Reading an antibody's interface around an exposed methionine on a VOC family protein

At the middle of this site, a methionine on a strand of the target lies open to the antibody, its flexible, greasy side chain covered by several heavy-chain residues at once. The target is a VOC family protein from Paenibacillus, and the binder is an antibody Fv, a heavy chain paired with a light chain. All structures and effects described here are computed, not measured in a laboratory.

Target: MLVKGFNHLTINVKNLDKSLDFYTQILGLMIRHKGNKDPYLEWGTAWICLVEQENYSENIERKLGFDHIAFYIEEEYFMDAVKVLQENEVHIVRGPIQRGLGWTINFLDPDGIQLELHTSNLEERMKIWK
Starting design: VH: QVQLVQSGAEVKKPGESVKVSCKASGYSIALGFIHWVRQAPGQGLEWMGWINAHYDETQYNEKFKGRVTITADKSTSTAYMELSSLRSEDTAVYYCARQALKRDYWGQGTTVTVSS VL: DIQMTQSPSSLSASVGDRVTITCKASQNEFIPLAWYQQKPGKAPKLLISSASTLASGVPSRFSGSGSGTDFTLTISSLQPEDFATYFCQQRSEDTSTFGQGTKVEIK

Numbering runs sequentially along each chain. The methionine is M30. In the starting model, heavy-chain F33, W50, N52, Y55 and E57 gather on it. Around it lie a helix carrying D21, a second helix running from Y77 to E89, and a loop holding K34. Each mutant below is built from the best design so far, and each invites a guess before the answer.

What happens with Y to M at position 105 of the heavy chain and R to S at position 91 of the light chain? Y105 hydrogen-bonds to target E87, while R91 only grazes D21 and Q25. The pair is predicted to be strongly deleterious, so the starting design stands. The model gives no trustworthy placement for the new residues. One plausible factor is that methionine lacks the hydroxyl tyrosine can offer E87.

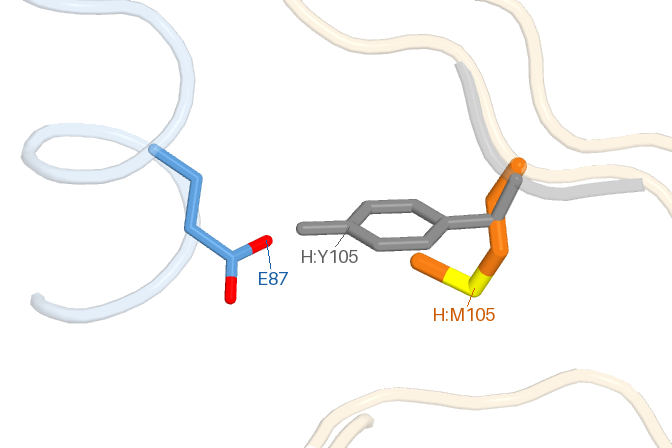
Heavy-chain Y to M at position 105 near target E87, with the old side chain gray, the new one orange and the target's residues blue. In every panel, a dashed line is a polar contact in that particular model; the description keeps to bonds found in a majority of the models.

Now take two light-chain changes, E to T at position 29 and E to Q at position 93. E29 lightly touches target K34, and E93 rests against I31. How do they fare? Together they are predicted to be beneficial, and both are carried forward. T29 makes no lasting contact, but Q93 covers M30 and I31 and its side chain hydrogen-bonds to the backbone of I31. A neutral amide probably suits this spot better than a charged acid, though the two changes are not separated.

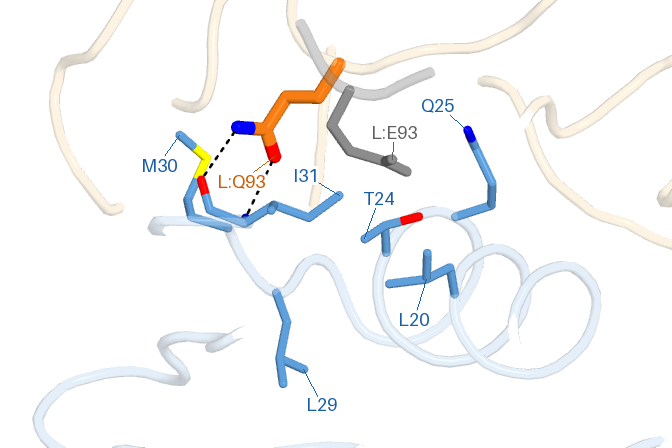
Light-chain E to Q at position 93, with target L20, T24, Q25, L29, M30 and I31.

Can the light chain use more polar side chains beside the first helix? Here P becomes S at position 32 and S becomes D at position 52. P32 sits against target D21; S52 has no lasting contact. The mutant is predicted to be beneficial and becomes the best design so far. S32 now hydrogen-bonds to D21, and D52 forms a salt bridge with K18. Opposite charges offer a likely reason for the second contact, but the share of each change is unknown.

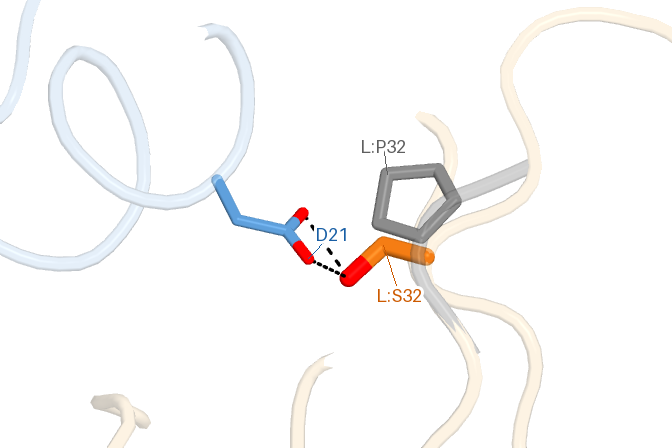
Light-chain P to S at position 32, with target D21.

What if L becomes K at heavy-chain position 101, along with Q to H at light-chain position 93? L101 nestles against target D21, Q25 and I26, and its backbone hydrogen-bonds to N88. Q93 has the M30 and I31 contacts just described. This mutant is predicted to be strongly deleterious and is set aside. Neither new residue is placed reliably. Putting a charged lysine where leucine met I26 may be costly, but the histidine could also be at fault.

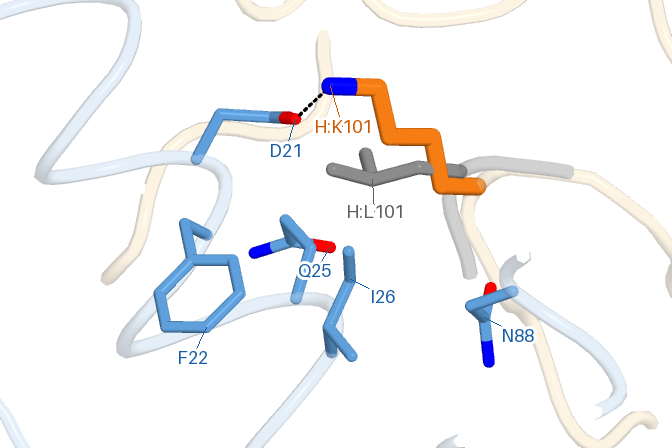
Heavy-chain L to K at position 101, with target D21, F22, Q25, I26 and N88.

Would more greasy surface help around the methionine? Consider N to F at heavy-chain position 52 and Q to V at light-chain position 93. N52 lies on target M30, and Q93 again holds I31. The answer is a strongly deleterious prediction, and the best design so far is kept. F52 does cover G28 and M30, but V93 touches only I31, and heavy-chain S28 and A30 lose their contacts with Y77 and D80. Valine's side chain cannot hydrogen-bond as glutamine's does, which may be part of the loss.

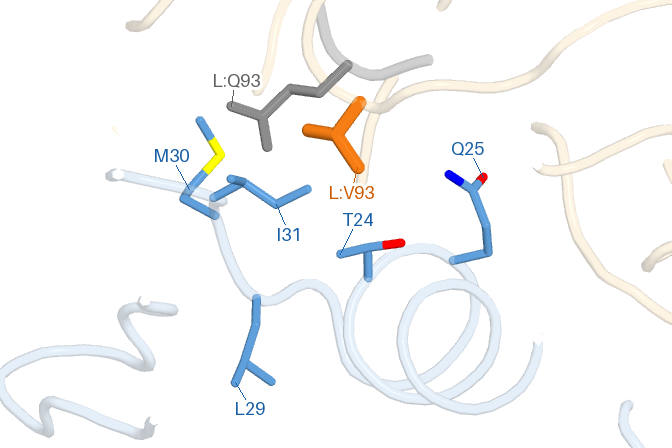
Light-chain Q to V at position 93, with target T24, Q25, L29, M30 and I31.

How much does one hydroxyl matter? Two heavy-chain changes bear on this: Y to F at position 55 and R to L at position 103. Y55 covers target M30 and E42 and its side chain hydrogen-bonds to the backbone of E42 and G44; R103 lies against E87. The mutant is predicted to be neutral, and neither change is carried forward. F55 loses the hydrogen bonds but spreads over W43 and G44 as well, and L103 still meets E87. The added packing may offset the lost polar contacts.

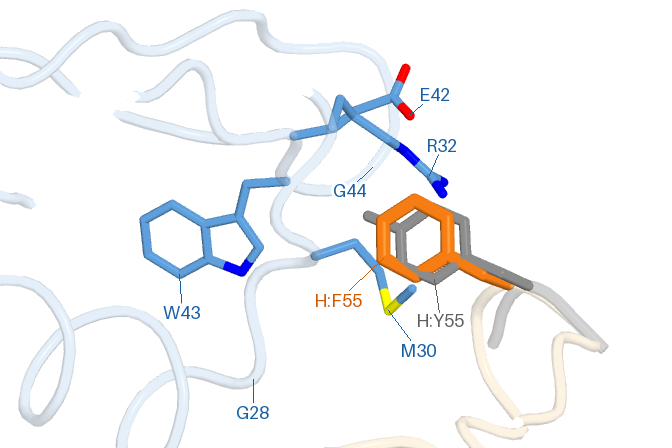
Heavy-chain Y to F at position 55, with target G28, M30, R32, E42, W43 and G44.

Does the reverse exchange, F to Y, work at heavy-chain position 33 when S also becomes D at position 28? F33 covers target G28 and M30. S28 touches Y77, and its backbone hydrogen-bonds to D80. The combination is predicted to be strongly deleterious, and the earlier design stays. No dependable contacts can be read for either new residue. An acid at position 28 would bring negative charge close to D80, a likely but unproven cause.

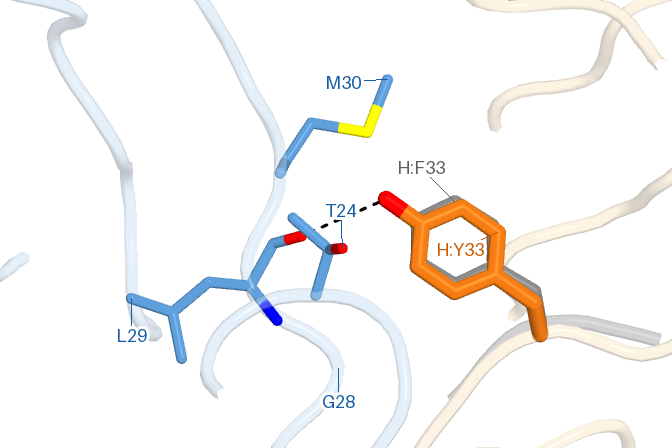
Heavy-chain F to Y at position 33, with target T24, G28, L29 and M30.

Suppose position 33 of the heavy chain goes from F to D instead, with S to N at light-chain position 56. F33 still covers target G28 and M30, and S56 hydrogen-bonds to E89. Any better? No: this too is predicted to be strongly deleterious and is dropped. The model cannot place the new residues with confidence. A charged aspartate is probably a poor partner for greasy M30.

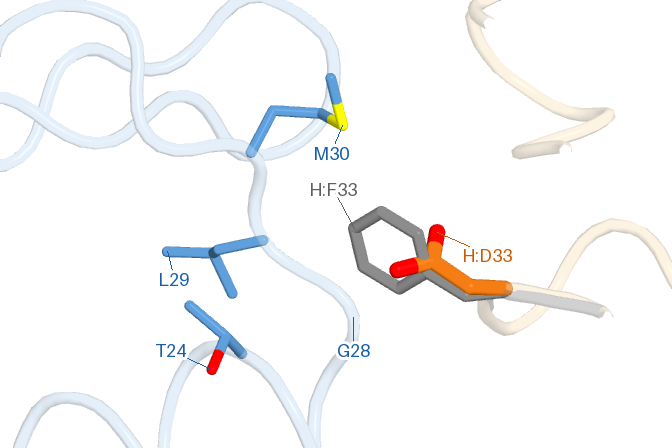
Heavy-chain F to D at position 33, laid onto the earlier design's pose, with target T24, G28, L29 and M30.

How small can a trim be and still count? L becomes V at heavy-chain position 31, and R becomes G at light-chain position 91. L31 lies on target Y77 and D80; R91 just grazes Q25. The prediction is strongly deleterious, so nothing is kept. V31 reaches only D80, G91 holds nothing, and nearby heavy-chain contacts with V84, Y77 and E42 vanish. Heavy-chain R98 gains a salt bridge with E87, evidently not enough. The shorter valine may leave Y77 uncovered.

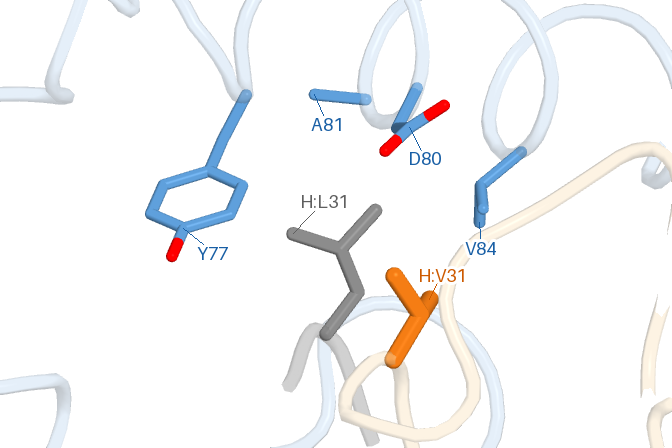
Heavy-chain L to V at position 31, with target Y77, D80, A81 and V84.

What do two polar side chains contribute? R to Q at heavy-chain position 98 removes a side chain that hydrogen-bonds to the backbone of target Q25, and S to V at light-chain position 32 replaces the serine bonded to D21. This mutant is predicted to be strongly deleterious and goes no further. Q98 finds no lasting contact, and V32 merely rests on D21. Light-chain S92 gains a hydrogen bond to K34, yet the losses appear to outweigh it.

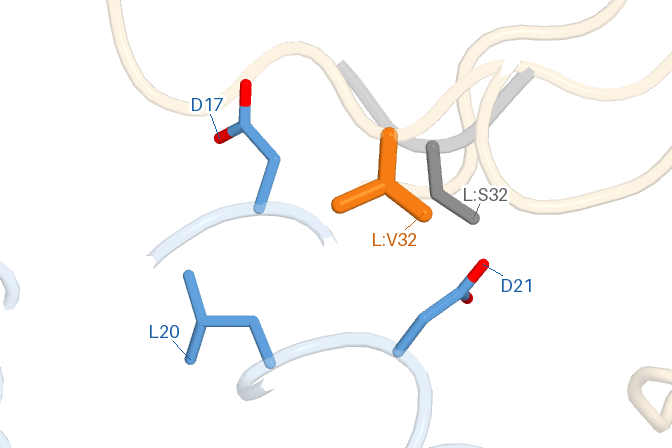
Light-chain S to V at position 32, with target D17, L20 and D21.

Is there room for a large residue at light-chain position 50? The mutant has S to R there and Q to D at position 93 of the same chain. S50 meets target K18, partly through its backbone, and hydrogen-bonds to D21; Q93 holds M30 and I31. It is predicted to be strongly deleterious, leaving the best design so far in place. Neither replacement has a reliable placement. Arginine is bulky and brings positive charge near K18, a possible source of trouble.

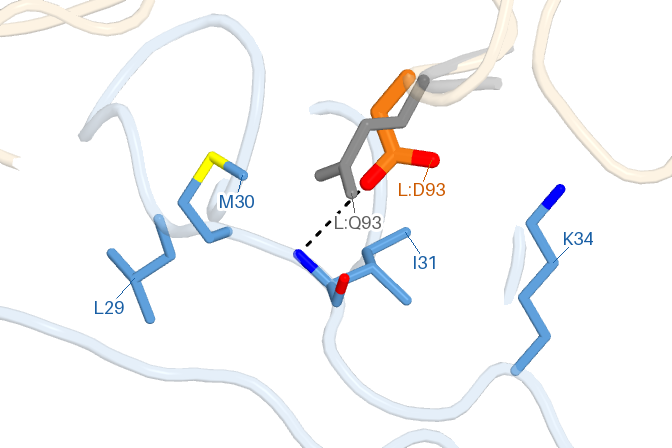
Light-chain Q to D at position 93, with target L29, M30, I31 and K34.

Back on the heavy chain, what follows from Y to N at position 27 and R to Q at position 103? Y27 lies on target V84 and R103 on E87. The pair is predicted to be deleterious, though less severely than many others, and is not adopted. N27 and Q103 only graze the helix, and L31 loses Y77. Small, polar asparagine likely covers V84 less well than an aromatic ring.

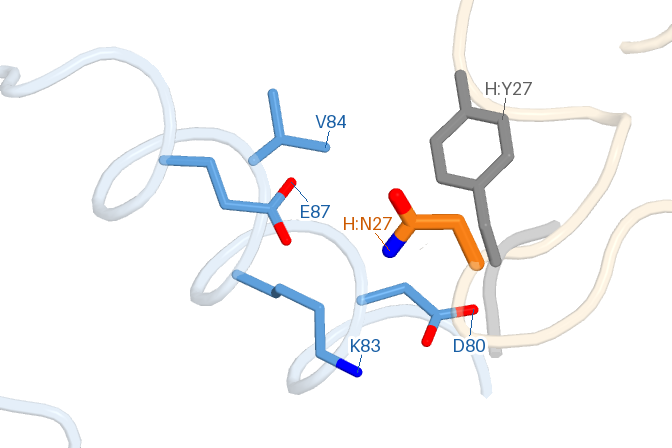
Heavy-chain Y to N at position 27, with target D80, K83, V84 and E87.

Which way does the balance tip with N to H at heavy-chain position 52 and F to L at light-chain position 30? N52 rests on target M30, while F30 spreads over L16, L20, K34 and K37. The mutant is predicted to be beneficial, and both changes are carried forward. H52 keeps M30 and adds a side-chain hydrogen bond to the backbone of G28. L30 only grazes the first helix, and F33 loses G28. The contacts favor the histidine, but do not explain any benefit from the leucine.

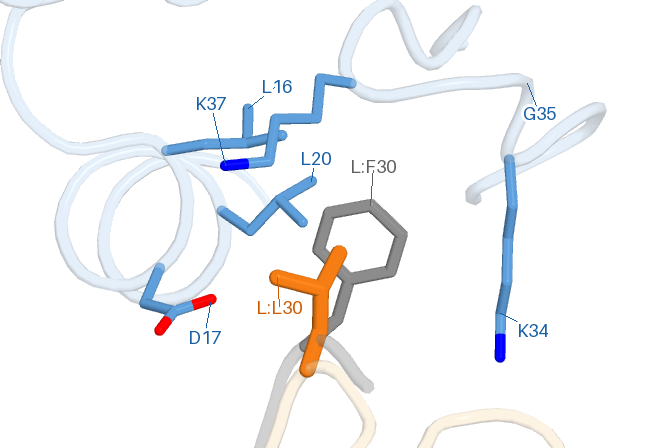
Light-chain F to L at position 30, with target L16, D17, L20, K34, G35 and K37.

Can bulk fill a gap at heavy-chain position 32, where G becomes Y, while S becomes K at light-chain position 56? G32 barely meets target G28; S56 hydrogen-bonds to E89. The result is predicted to be deleterious, and the best design so far is unchanged. Y32 covers V84, but Y27 gives up that residue for D80. K56 only grazes E87 and E89, and heavy-chain K102 loses packing on E89. The large new ring may simply displace its neighbor.

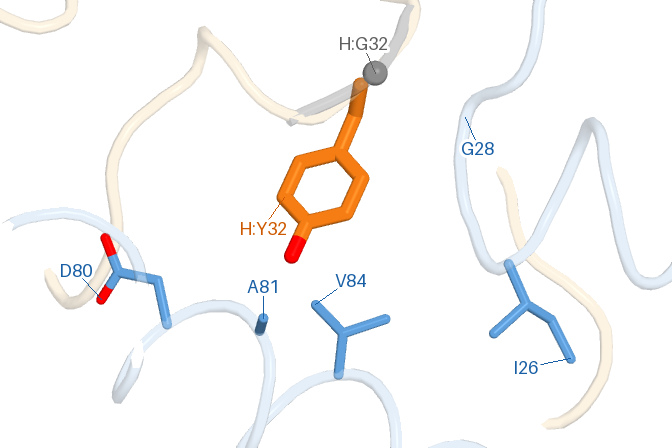
Heavy-chain G to Y at position 32, with target I26, G28, D80, A81 and V84.

What remains over the methionine if F becomes S at position 33 and E becomes I at position 57, both in the heavy chain? F33 covers target M30; E57 also touches it and forms a salt bridge with R32. The mutant is predicted to be strongly deleterious and is rejected. S33 has no lasting contact, and I57 keeps M30 but, being uncharged, cannot pair with R32.

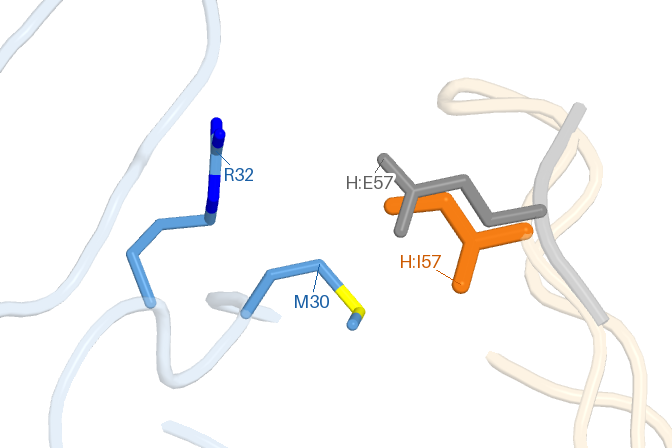
Heavy-chain E to I at position 57, with target M30 and R32.

Finally, do aromatic rings suit L to H at heavy-chain position 101 and S to Y at light-chain position 50? L101 covers target D21, Q25 and I26; S50 meets K18 and D21. The prediction is strongly deleterious, and the best design so far holds. H101 gains a hydrogen bond to D21 but loses Q25. Y50 covers D17, K18 and D21, yet light-chain D52 and T53 lose their contacts with K18. The bulk of tyrosine may disturb those neighbors.

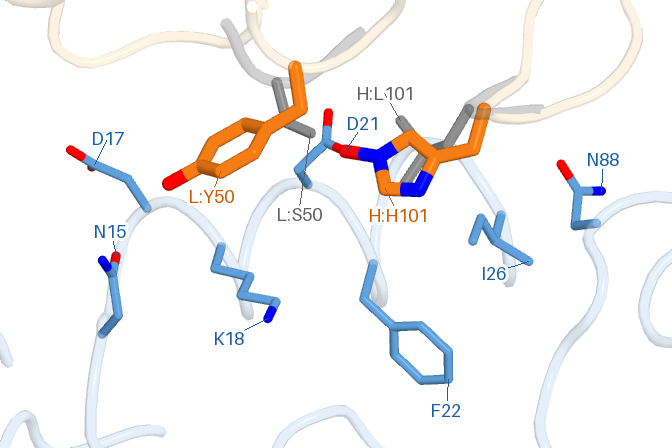
Heavy-chain L to H at position 101 and light-chain S to Y at position 50, with target N15, D17, K18, D21, F22, I26 and N88.

The overall best is therefore the design with heavy-chain N52H and light-chain E29T, F30L, P32S, S52D and E93Q. It is predicted to be far better than the start.

Final design: VH: QVQLVQSGAEVKKPGESVKVSCKASGYSIALGFIHWVRQAPGQGLEWMGWIHAHYDETQYNEKFKGRVTITADKSTSTAYMELSSLRSEDTAVYYCARQALKRDYWGQGTTVTVSS VL: DIQMTQSPSSLSASVGDRVTITCKASQNTLISLAWYQQKPGKAPKLLISSADTLASGVPSRFSGSGSGTDFTLTISSLQPEDFATYFCQQRSQDTSTFGQGTKVEIK

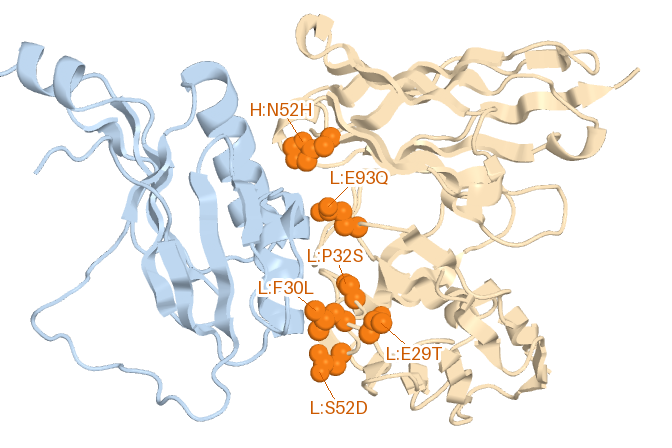
The whole final complex, with the target pale blue, the binder pale orange and the side chains that differ from the start as orange spheres.

So what does this target want from a binder? Over M30, the predictions favor a phenylalanine at heavy-chain position 33: tyrosine, aspartate and serine all fare badly there, though always with a second change. Position 52 beside it seems to suit histidine, which can also reach the backbone of G28, and E57 pairs with R32. Position 55 tolerates either tyrosine or phenylalanine.

Against the helix from Y77 to E89, they favor keeping leucine at heavy-chain position 31 and tyrosine at 27 and 105. Leucine at position 101 links D21, I26 and N88, and neither lysine nor histidine replaces it successfully in the mutants tried.

On the light chain, small serines at positions 32 and 50 suit D21, and an aspartate at 52 answers K18. Glutamine at 93 is the best choice seen beside I31; valine, histidine and aspartate all appear in losing pairs. What to avoid is bulk at light-chain position 50, polar groups at heavy-chain position 33, and acids near D80. Since every mutant joins two changes, these remain well-supported leanings at best, not isolated effects.